Side-chain replacements in an antibody Fv modelled against molybdopterin synthase

A surface that mixes aromatic and aliphatic side chains with charges and exposed backbone poses a chemical problem: a binder must cover the nonpolar groups without stranding the polar ones away from water. The site considered here, on the molybdopterin synthase catalytic subunit from Campylobacterales, is such a surface. All structures and binding outcomes below are computed, with no experimental measurement behind them.

Target sequence: MLKIIQGALDTRELLKAYQEEACAKNFGAFCVFVGIVRKEDNIQGLSFDIYEALLKTWFEKWHHKAKDLGVVLKMAHSLGDVLIGQSSFLCVSMGKNRKNALELYENFIEDFKHNAPIWKYDLIHNKRIYAKERSHPLKGSGLLA

Starting Fv: VH: QVQLQESGPGLVKPSETLSLTCTVSGFILSRIFVHWVRQAPGKGLEWLGVINTGGFEAYNTPFTSRLTISVDTSKNQFSLKLSSVTAADTAVYYCARADGPALRHWGQGTLVTVSS VL: EIVLTQSPDFQSVTPKEKVTITCRASQSVDNSLHWYQQKPDQSPKLLIKHASILVSGIPSRFSGSGSGTDFTLTINSLEAEDAATYYCQQTEELPTTFGQGTKLEIK

Predicted complex (target, then binder):
Amino acid sequence: MLKIIQGALDTRELLKAYQEEACAKNFGAFCVFVGIVRKEDNIQGLSFDIYEALLKTWFEKWHHKAKDLGVVLKMAHSLGDVLIGQSSFLCVSMGKNRKNALELYENFIEDFKHNAPIWKYDLIHNKRIYAKERSHPLKGSGLLA
Amino acid sequence: QVQLQESGPGLVKPSETLSLTCTVSGFILSRIFVHWVRQAPGKGLEWLGVINTGGFEAYNTPFTSRLTISVDTSKNQFSLKLSSVTAADTAVYYCARADGPALRHWGQGTLVTVSS
Amino acid sequence: EIVLTQSPDFQSVTPKEKVTITCRASQSVDNSLHWYQQKPDQSPKLLIKHASILVSGIPSRFSGSGSGTDFTLTINSLEAEDAATYYCQQTEELPTTFGQGTKLEIK
Repeated sequence: MLKIIQGALDTRELLKAYQEEACAKNFGAFCVFVGIVRKEDNIQGLSFDIYEALLKTWFEKWHHKAKDLGVVLKMAHSLGDVLIGQSSFLCVSMGKNRKNALELYENFIEDFKHNAPIWKYDLIHNKRIYAKERSHPLKGSGLLA
Repeated sequence: QVQLQESGPGLVKPSETLSLTCTVSGFILSRIFVHWVRQAPGKGLEWLGVINTGGFEAYNTPFTSRLTISVDTSKNQFSLKLSSVTAADTAVYYCARADGPALRHWGQGTLVTVSS
Repeated sequence: EIVLTQSPDFQSVTPKEKVTITCRASQSVDNSLHWYQQKPDQSPKLLIKHASILVSGIPSRFSGSGSGTDFTLTINSLEAEDAATYYCQQTEELPTTFGQGTKLEIK
């Protein structure tokens, strides 16, 4: 399941719910990735814009791939402003055992980084500035403001 | 500034394949989502599909069997191929760059006429 | 597929008047609704994103409102250069769809 959440994620509540699902399915493995907004330069945080319809379509392709392997993928991402020290991204890969849960984990995260329709901006003085230094030609995403 | 420019033949015969290229220039700093939209003469806008520089693609349902959108990252070029065209495919074809969900930057459009 | 229906299809307007164009979605699109202006022989131009956010460089006489199924584009003091066709677009679900357009002409 994909969740788009206004503002910072409550990763404790999300992980609690996902673990309850894993237990209900009798899964033995649970892999977690959490994206945390770091202190860099003069930023106050990051701000995110999302093409929701495309993100849903992208995630559904992964969800189906995972289902064919007996893996359940969960993802949550922030929309809007997220301050330094807060979390903007959470994904979980859960499965019957360790090998099963890890099978897609790295590839999913790498594909998220390169293909997810999510734009990232610096927050500086309460204004959204395109994250120029953290974007590369033909890699990642971003817009000039 | 981001600029998009469509190019291709203005005339295509029925049953043949329509091929267009969109060249993207300017400040291209990261992954780019390019949409194709067409507009029949005197009609509204119709979304065809989208691709990004990493190769993720999605198509409008009526076109899934006839439409291929591709990218050549070495040339900053996006391509559209529409097979088995009919007169109903006569339109101005646009490429547009998505900045977020909205289409912020549009090419000038190129008219493709399907006629014998 | 989400159908967007605009009203009116056509409106003849006088400079300095307030103009209102509506867009109705066949199901909720939350605030994933955007407005474009298209002048003859030109590409569409983005005016409003996410129902109400004015795009940088667009005159402040343009504004947008609404959520869910009913949306409005307003031009508070029409100028002659605003004669164009206006389209709404939803990006809540694929395929993304556009309204049929509203043509504004100057009296």

Binder residues are marked HC (heavy chain) or LC (light chain), and unmarked residues belong to the target. Numbering is sequential along each chain and follows no antibody scheme. Each mutant is made from, and compared with, the best design so far, called the parent.

The first mutant is HC p.Phe33Tyr/p.Gly100Trp. HC Phe33, in CDR-H1, rests against Pro117 and Trp119, while HC Gly100, in CDR-H3, grazes Asp49, Tyr51 and Trp119. The mutant is predicted to bind less favorably than the parent. No reliable pose emerges, so crowding near Trp119 by the larger side chains is only a conjecture.

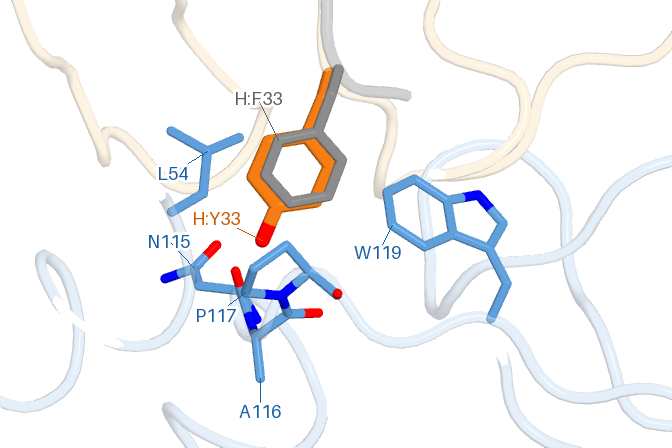
HC p.Phe33Tyr near Leu54, Pro117 and Trp119, with the old side chain gray, the new one orange and target residues blue. Each close-up shows one of several predicted models, with close polar atoms joined by dashes; the description keeps to bonds found in a majority of the models.

HC p.Leu29Arg/LC p.Thr96Tyr alters CDR-H1 and CDR-L3 residues that lightly touch His136 and Tyr51, respectively. These replacements should make predicted binding much weaker. The complex cannot be modelled with confidence; both original residues may support the antibody's own loops more than they engage the target.

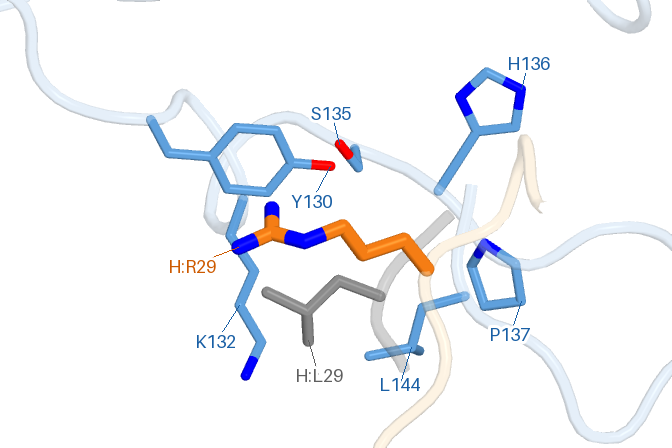
HC p.Leu29Arg with target residues Tyr130, His136 and Pro137.

In HC p.Asn52Asp/p.Pro101Ser, the outgoing CDR-H2 asparagine hydrogen-bonds to the side chain and backbone of Asn115, and the CDR-H3 proline lies against Tyr51. Predicted binding deteriorates sharply, and the new contacts are uncertain. Aspartate lacks the amide's hydrogen-bond donor and serine lacks proline's rigid nonpolar ring, so either loss could be responsible.

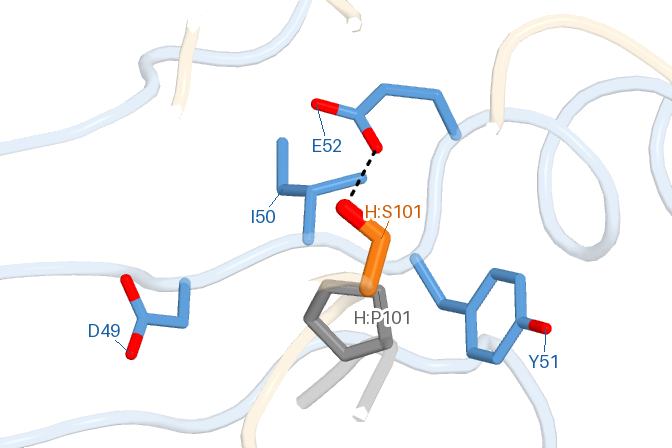
HC p.Pro101Ser with target residues Asp49 and Tyr51.

HC p.Gly54Thr/p.Pro101Val replaces a CDR-H2 glycine at the edge of Asn115, together with the same proline on Tyr51. On the computed evidence, this is a large loss for binding. There is no dependable structure to inspect, but β-branched residues may fit poorly in turns shaped by glycine and proline.

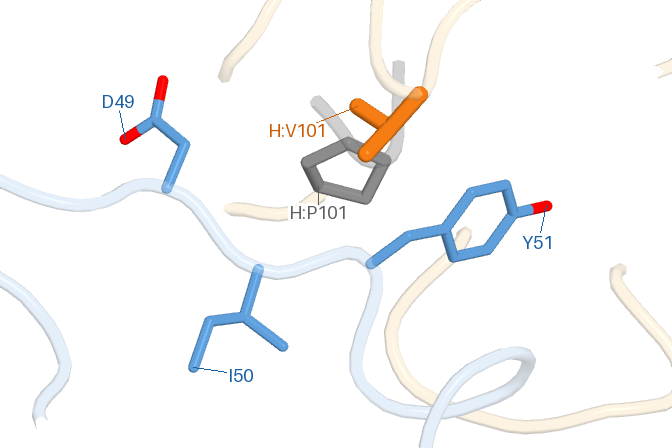
HC p.Pro101Val with target residues Asp49, Ile50 and Tyr51.

HC p.Ser30Arg/p.Gly100Val changes a CDR-H1 serine that skims His136 and Pro137, and the glycine near Tyr51 and Trp119. In the modelled complex, the mutant binds far more favorably than the parent and takes its place. HC Val100 packs against both aromatic rings, whereas HC Arg30 only brushes Tyr130 and Leu144. The pose shifts, bringing HC Arg31 against Trp119 and HC Phe33 against Leu54. LC His50 loses its hydrogen bond to Asp49, and LC Glu92 escapes the like charge of Glu52. Valine plausibly fills a space too small for tryptophan, although its contribution is not isolated.

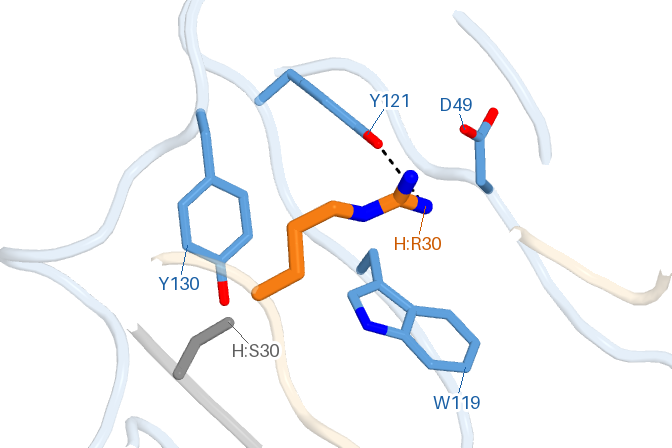
HC p.Ser30Arg with target residues Trp119, Tyr121 and Tyr130.

HC p.Arg31Asn/p.Phe33Tyr/p.Phe56Glu spans CDR-H1 and CDR-H2. The arginine hydrogen-bonds to the backbone of Lys113, Ala116 and Ile118; HC Phe33 covers Leu54, Pro117 and Trp119; and HC Phe56 meets Thr57, Trp58, Lys61 and Asn115. The combination is expected to weaken binding greatly. No trustworthy pose results, though placing a carboxylate where a phenyl ring was packed is a likely cost.

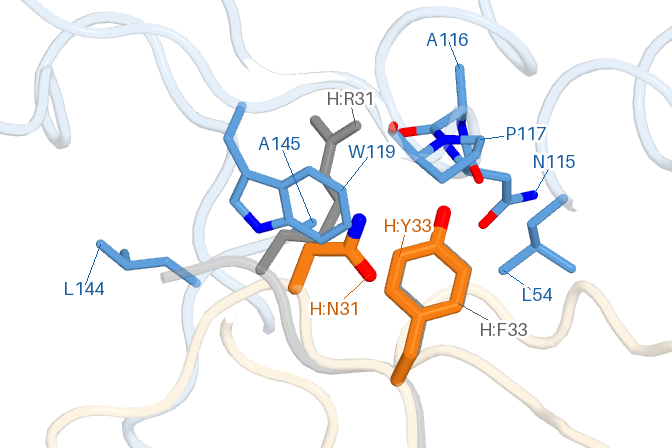
HC p.Arg31Asn/p.Phe33Tyr with target residues Leu54, Pro117 and Trp119.

HC p.Phe33Val/p.Glu57Thr exchanges the ring on Leu54, Pro117 and Trp119, and a CDR-H2 glutamate whose backbone hydrogen-bonds to Lys61. Modelled binding improves, and this mutant becomes the parent. HC Val33 contacts Tyr51, Leu54 and Trp119, and HC Thr57 keeps the backbone bond. HC His35 gains a hydrogen bond to Tyr51, while HC Asn52 loses its bond to the Asn115 side chain and LC Thr91 leaves Tyr51. A smaller hydrophobe apparently suffices at HC position 33, but either replacement could supply the gain.

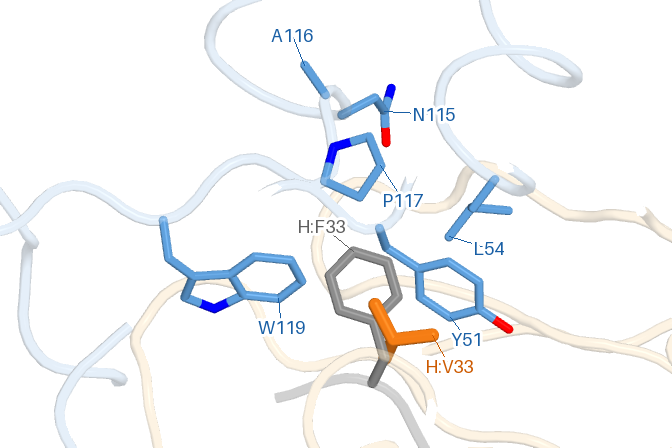
HC p.Phe33Val with target residues Tyr51, Leu54 and Trp119.

HC p.Arg31Glu/p.Gly54His reverses the charge of a residue bonded to the backbone of Lys113 and Ala116, and enlarges the glycine bordering His114 and Asn115. The prediction amounts to a loss for binding. HC Glu31 now bonds to the His136 backbone and HC His54 to the His114 backbone, and salt bridges link HC Arg30 to Asp49 and LC Glu92 to Lys56. These additions presumably fail to repay the loss of the arginine's contacts or the glycine's conformational freedom.

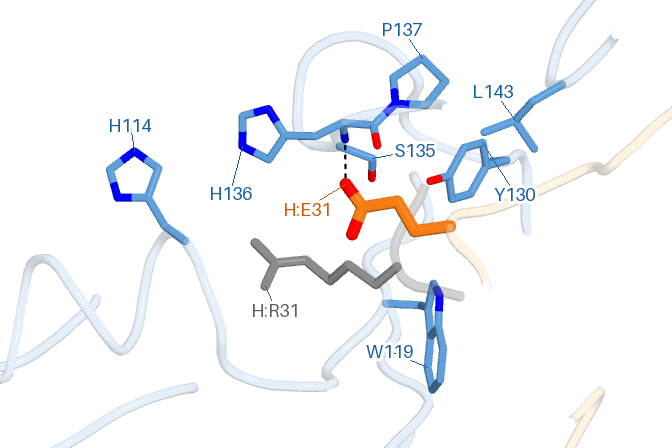
HC p.Arg31Glu with target residues His114, Trp119 and His136.

HC p.Arg30Ser/p.Val33Phe/p.Ala98Met restores two starting residues and lengthens a CDR-H3 alanine that scarcely reaches Tyr51. In the parent, HC Arg30 contacts Tyr130, Ser135 and Ala145, and HC Val33 meets Tyr51, Leu54 and Trp119. The mutant is predicted to bind more favorably, and it is carried forward. HC Met98 packs against Tyr51 and Trp119, HC Phe33 regains Pro117, and HC Ser30 makes no lasting contact. HC Asn52 recovers its bond to the Asn115 side chain, although HC His35 leaves Tyr51. Fuller coverage of the aromatic pair by methionine is a reasonable, unproven explanation.

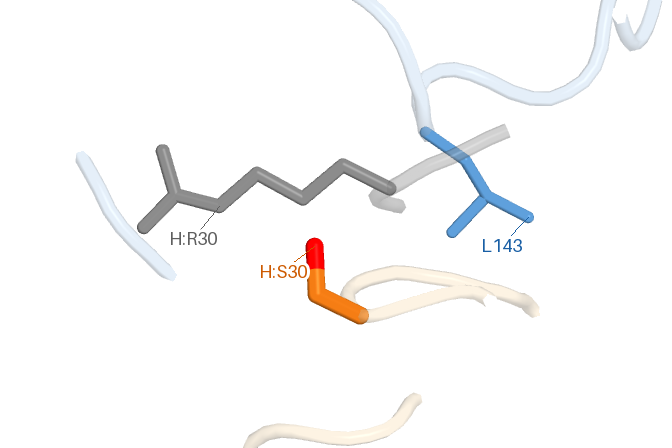
HC p.Arg30Ser with target residue Leu143.

HC p.Gly54Ile/LC p.Glu92His involves two marginal contacts, the glycine with Asn115 and the CDR-L3 glutamate with Ala53. Introducing the pair is expected to loosen binding considerably. HC Ile54 reaches His114, LC His92 stays marginal, and HC Asn52 no longer packs against Asn115. Bulk at HC position 54 may distort CDR-H2, which would fit the threonine and histidine mutants too.

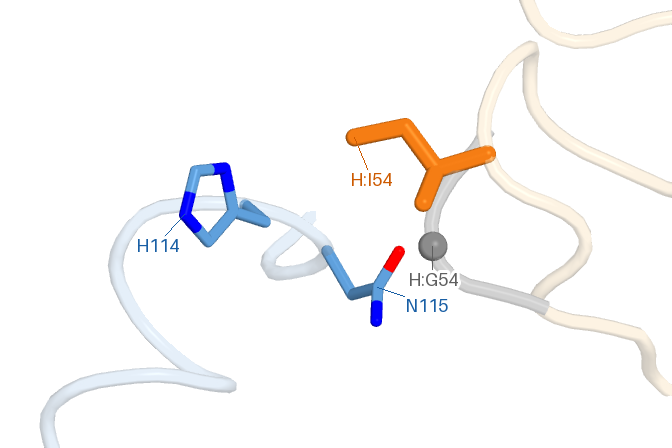
HC p.Gly54Ile with target residues His114 and Asn115.

HC p.Ile28Ser/p.Ala58Val replaces a CDR-H1 isoleucine grazing His136 and a CDR-H2 alanine grazing Leu54 and Thr57. Predicted binding persists essentially unchanged. HC Ser28 has no stable target contact, while HC Val58 settles against Leu54 and Thr57. The two effects may be small, or may cancel.

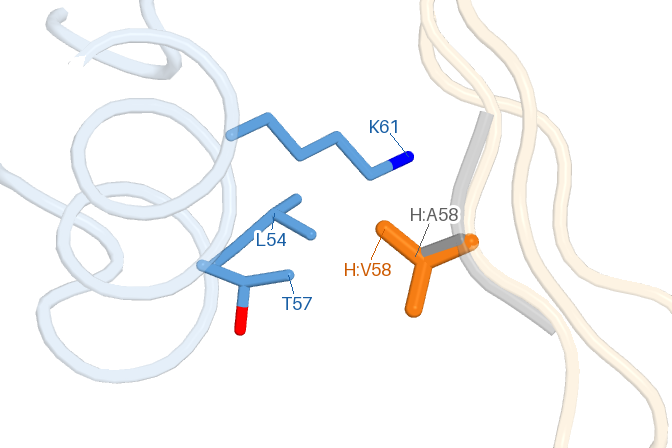
HC p.Ala58Val with target residues Leu54, Thr57 and Lys61.

In HC p.Arg97Tyr/LC p.Leu94Tyr, the original CDR-H3 arginine has no persistent target contact, and the CDR-L3 leucine lies along helical Ala53, Leu54 and Thr57. The computed result is a major loss for binding. LC Tyr94 hydrogen-bonds to Tyr51, but HC Val50 and HC Phe56 lose Leu54, and HC Met98 loses Trp119. The larger ring may displace its neighbors, or HC Tyr97, also clear of the target, may disturb the base of its loop.

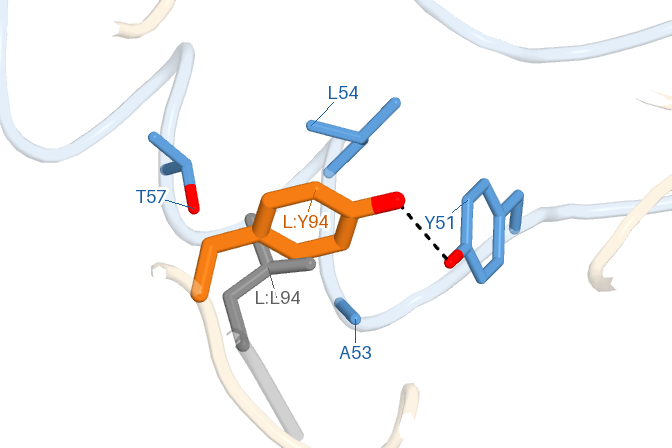
LC p.Leu94Tyr with target residues Tyr51, Ala53, Leu54 and Thr57.

HC p.Asn52Asp/p.Met98Gln/p.Pro101Ser changes the amide bonded to Asn115, the methionine on Tyr51 and Trp119, and the proline on Tyr51. Modelled binding is far less favorable than the parent's. The pose is unresolved, but the result echoes the earlier aspartate and serine pairing, so glutamine cannot be blamed separately.

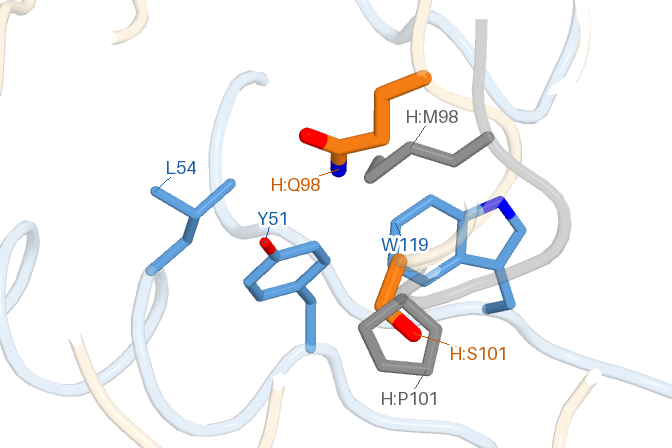
HC p.Met98Gln/p.Pro101Ser with target residues Tyr51, Leu54 and Trp119.

HC p.Phe27Tyr/p.Arg31Asn modifies a CDR-H1 ring that just reaches Pro137, and the arginine bonded to the Lys113 backbone. These replacements are expected to leave binding about the same. The pose shifts, with HC Tyr27 making no steady contact and HC Asn31 skimming His114 and Asn115. HC Asn52 loses its bond to the Asn115 backbone, and LC Leu94 leaves Thr57. The contacts do not explain this tolerance, but the arginine appears dispensable here.

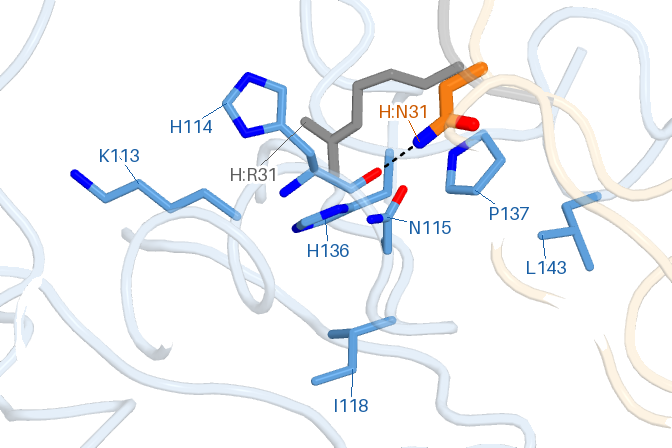
HC p.Arg31Asn with target residues Lys113, His114 and Asn115.

HC p.Arg31Phe/p.Pro101Tyr puts aromatic rings in place of that arginine and the proline on Tyr51. Binding is predicted to deteriorate. In a shifted pose, HC Phe31 meets Trp119 and Gly140 through Gly142, and HC Tyr101 hydrogen-bonds to Asp49. HC Val100 also trades Tyr51 for Asp49, suggesting that uncovering Tyr51 costs more than the new contacts return.

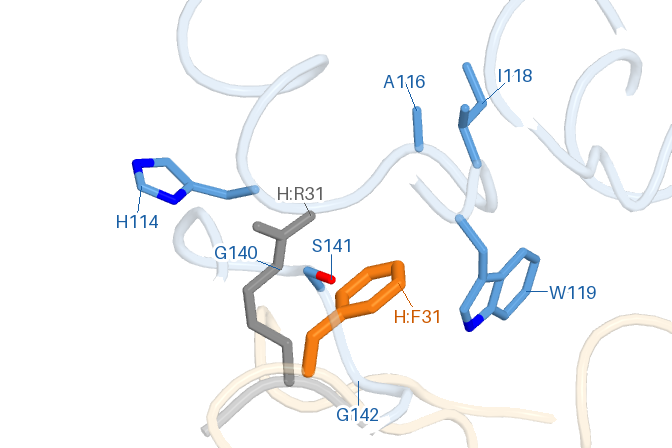
HC p.Arg31Phe with target residues Trp119, Gly140, Ser141 and Gly142.

The best design overall is the parent produced by HC p.Arg30Ser/p.Val33Phe/p.Ala98Met. Its net difference from the start is HC p.Glu57Thr/p.Ala98Met/p.Gly100Val. Its interface is modelled with confidence, and its predicted binding is far better than that of the starting Fv.

Final Fv: VH: QVQLQESGPGLVKPSETLSLTCTVSGFILSRIFVHWVRQAPGKGLEWLGVINTGGFTAYNTPFTSRLTISVDTSKNQFSLKLSSVTAADTAVYYCARMDVPALRHWGQGTLVTVSS VL: EIVLTQSPDFQSVTPKEKVTITCRASQSVDNSLHWYQQKPDQSPKLLIKHASILVSGIPSRFSGSGSGTDFTLTINSLEAEDAATYYCQQTEELPTTFGQGTKLEIK

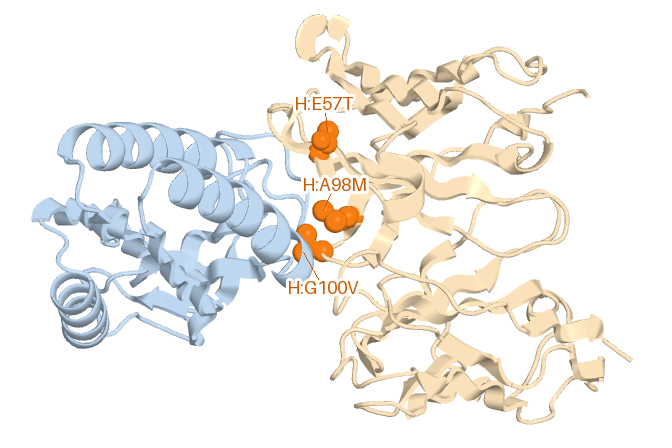
The final complex, with the target pale blue, the binder pale orange and side chains that differ from the start as orange spheres.

The predictions favor nonpolar, moderately sized side chains over Tyr51 and Trp119, supplied by HC Met98, Val100 and Pro101, with LC Thr91 alongside. HC position 33 accepts phenylalanine or valine, whereas both mutants carrying tyrosine there fare worse. The helix bearing Leu54 is covered by the hydrophobic HC Val50, HC Phe56 and LC Leu94. Polar recognition favors a neutral amide at HC position 52, facing Asn115, with glycine retained at HC position 54. HC Thr57 holds Lys61 through its backbone, and HC Arg31 bonds to the Lys113 backbone, though asparagine is tolerated in its place.

Because every mutant combines replacements, these preferences remain inferences. The models argue against acidic residues at HC positions 31, 52 and 56, any replacement tried for HC Gly54 or HC Pro101, and large aromatics at HC position 100 or LC position 94. Added hydrogen bonds and salt bridges do not by themselves improve predicted binding; the favored designs keep Tyr51, Leu54 and Trp119 closely covered.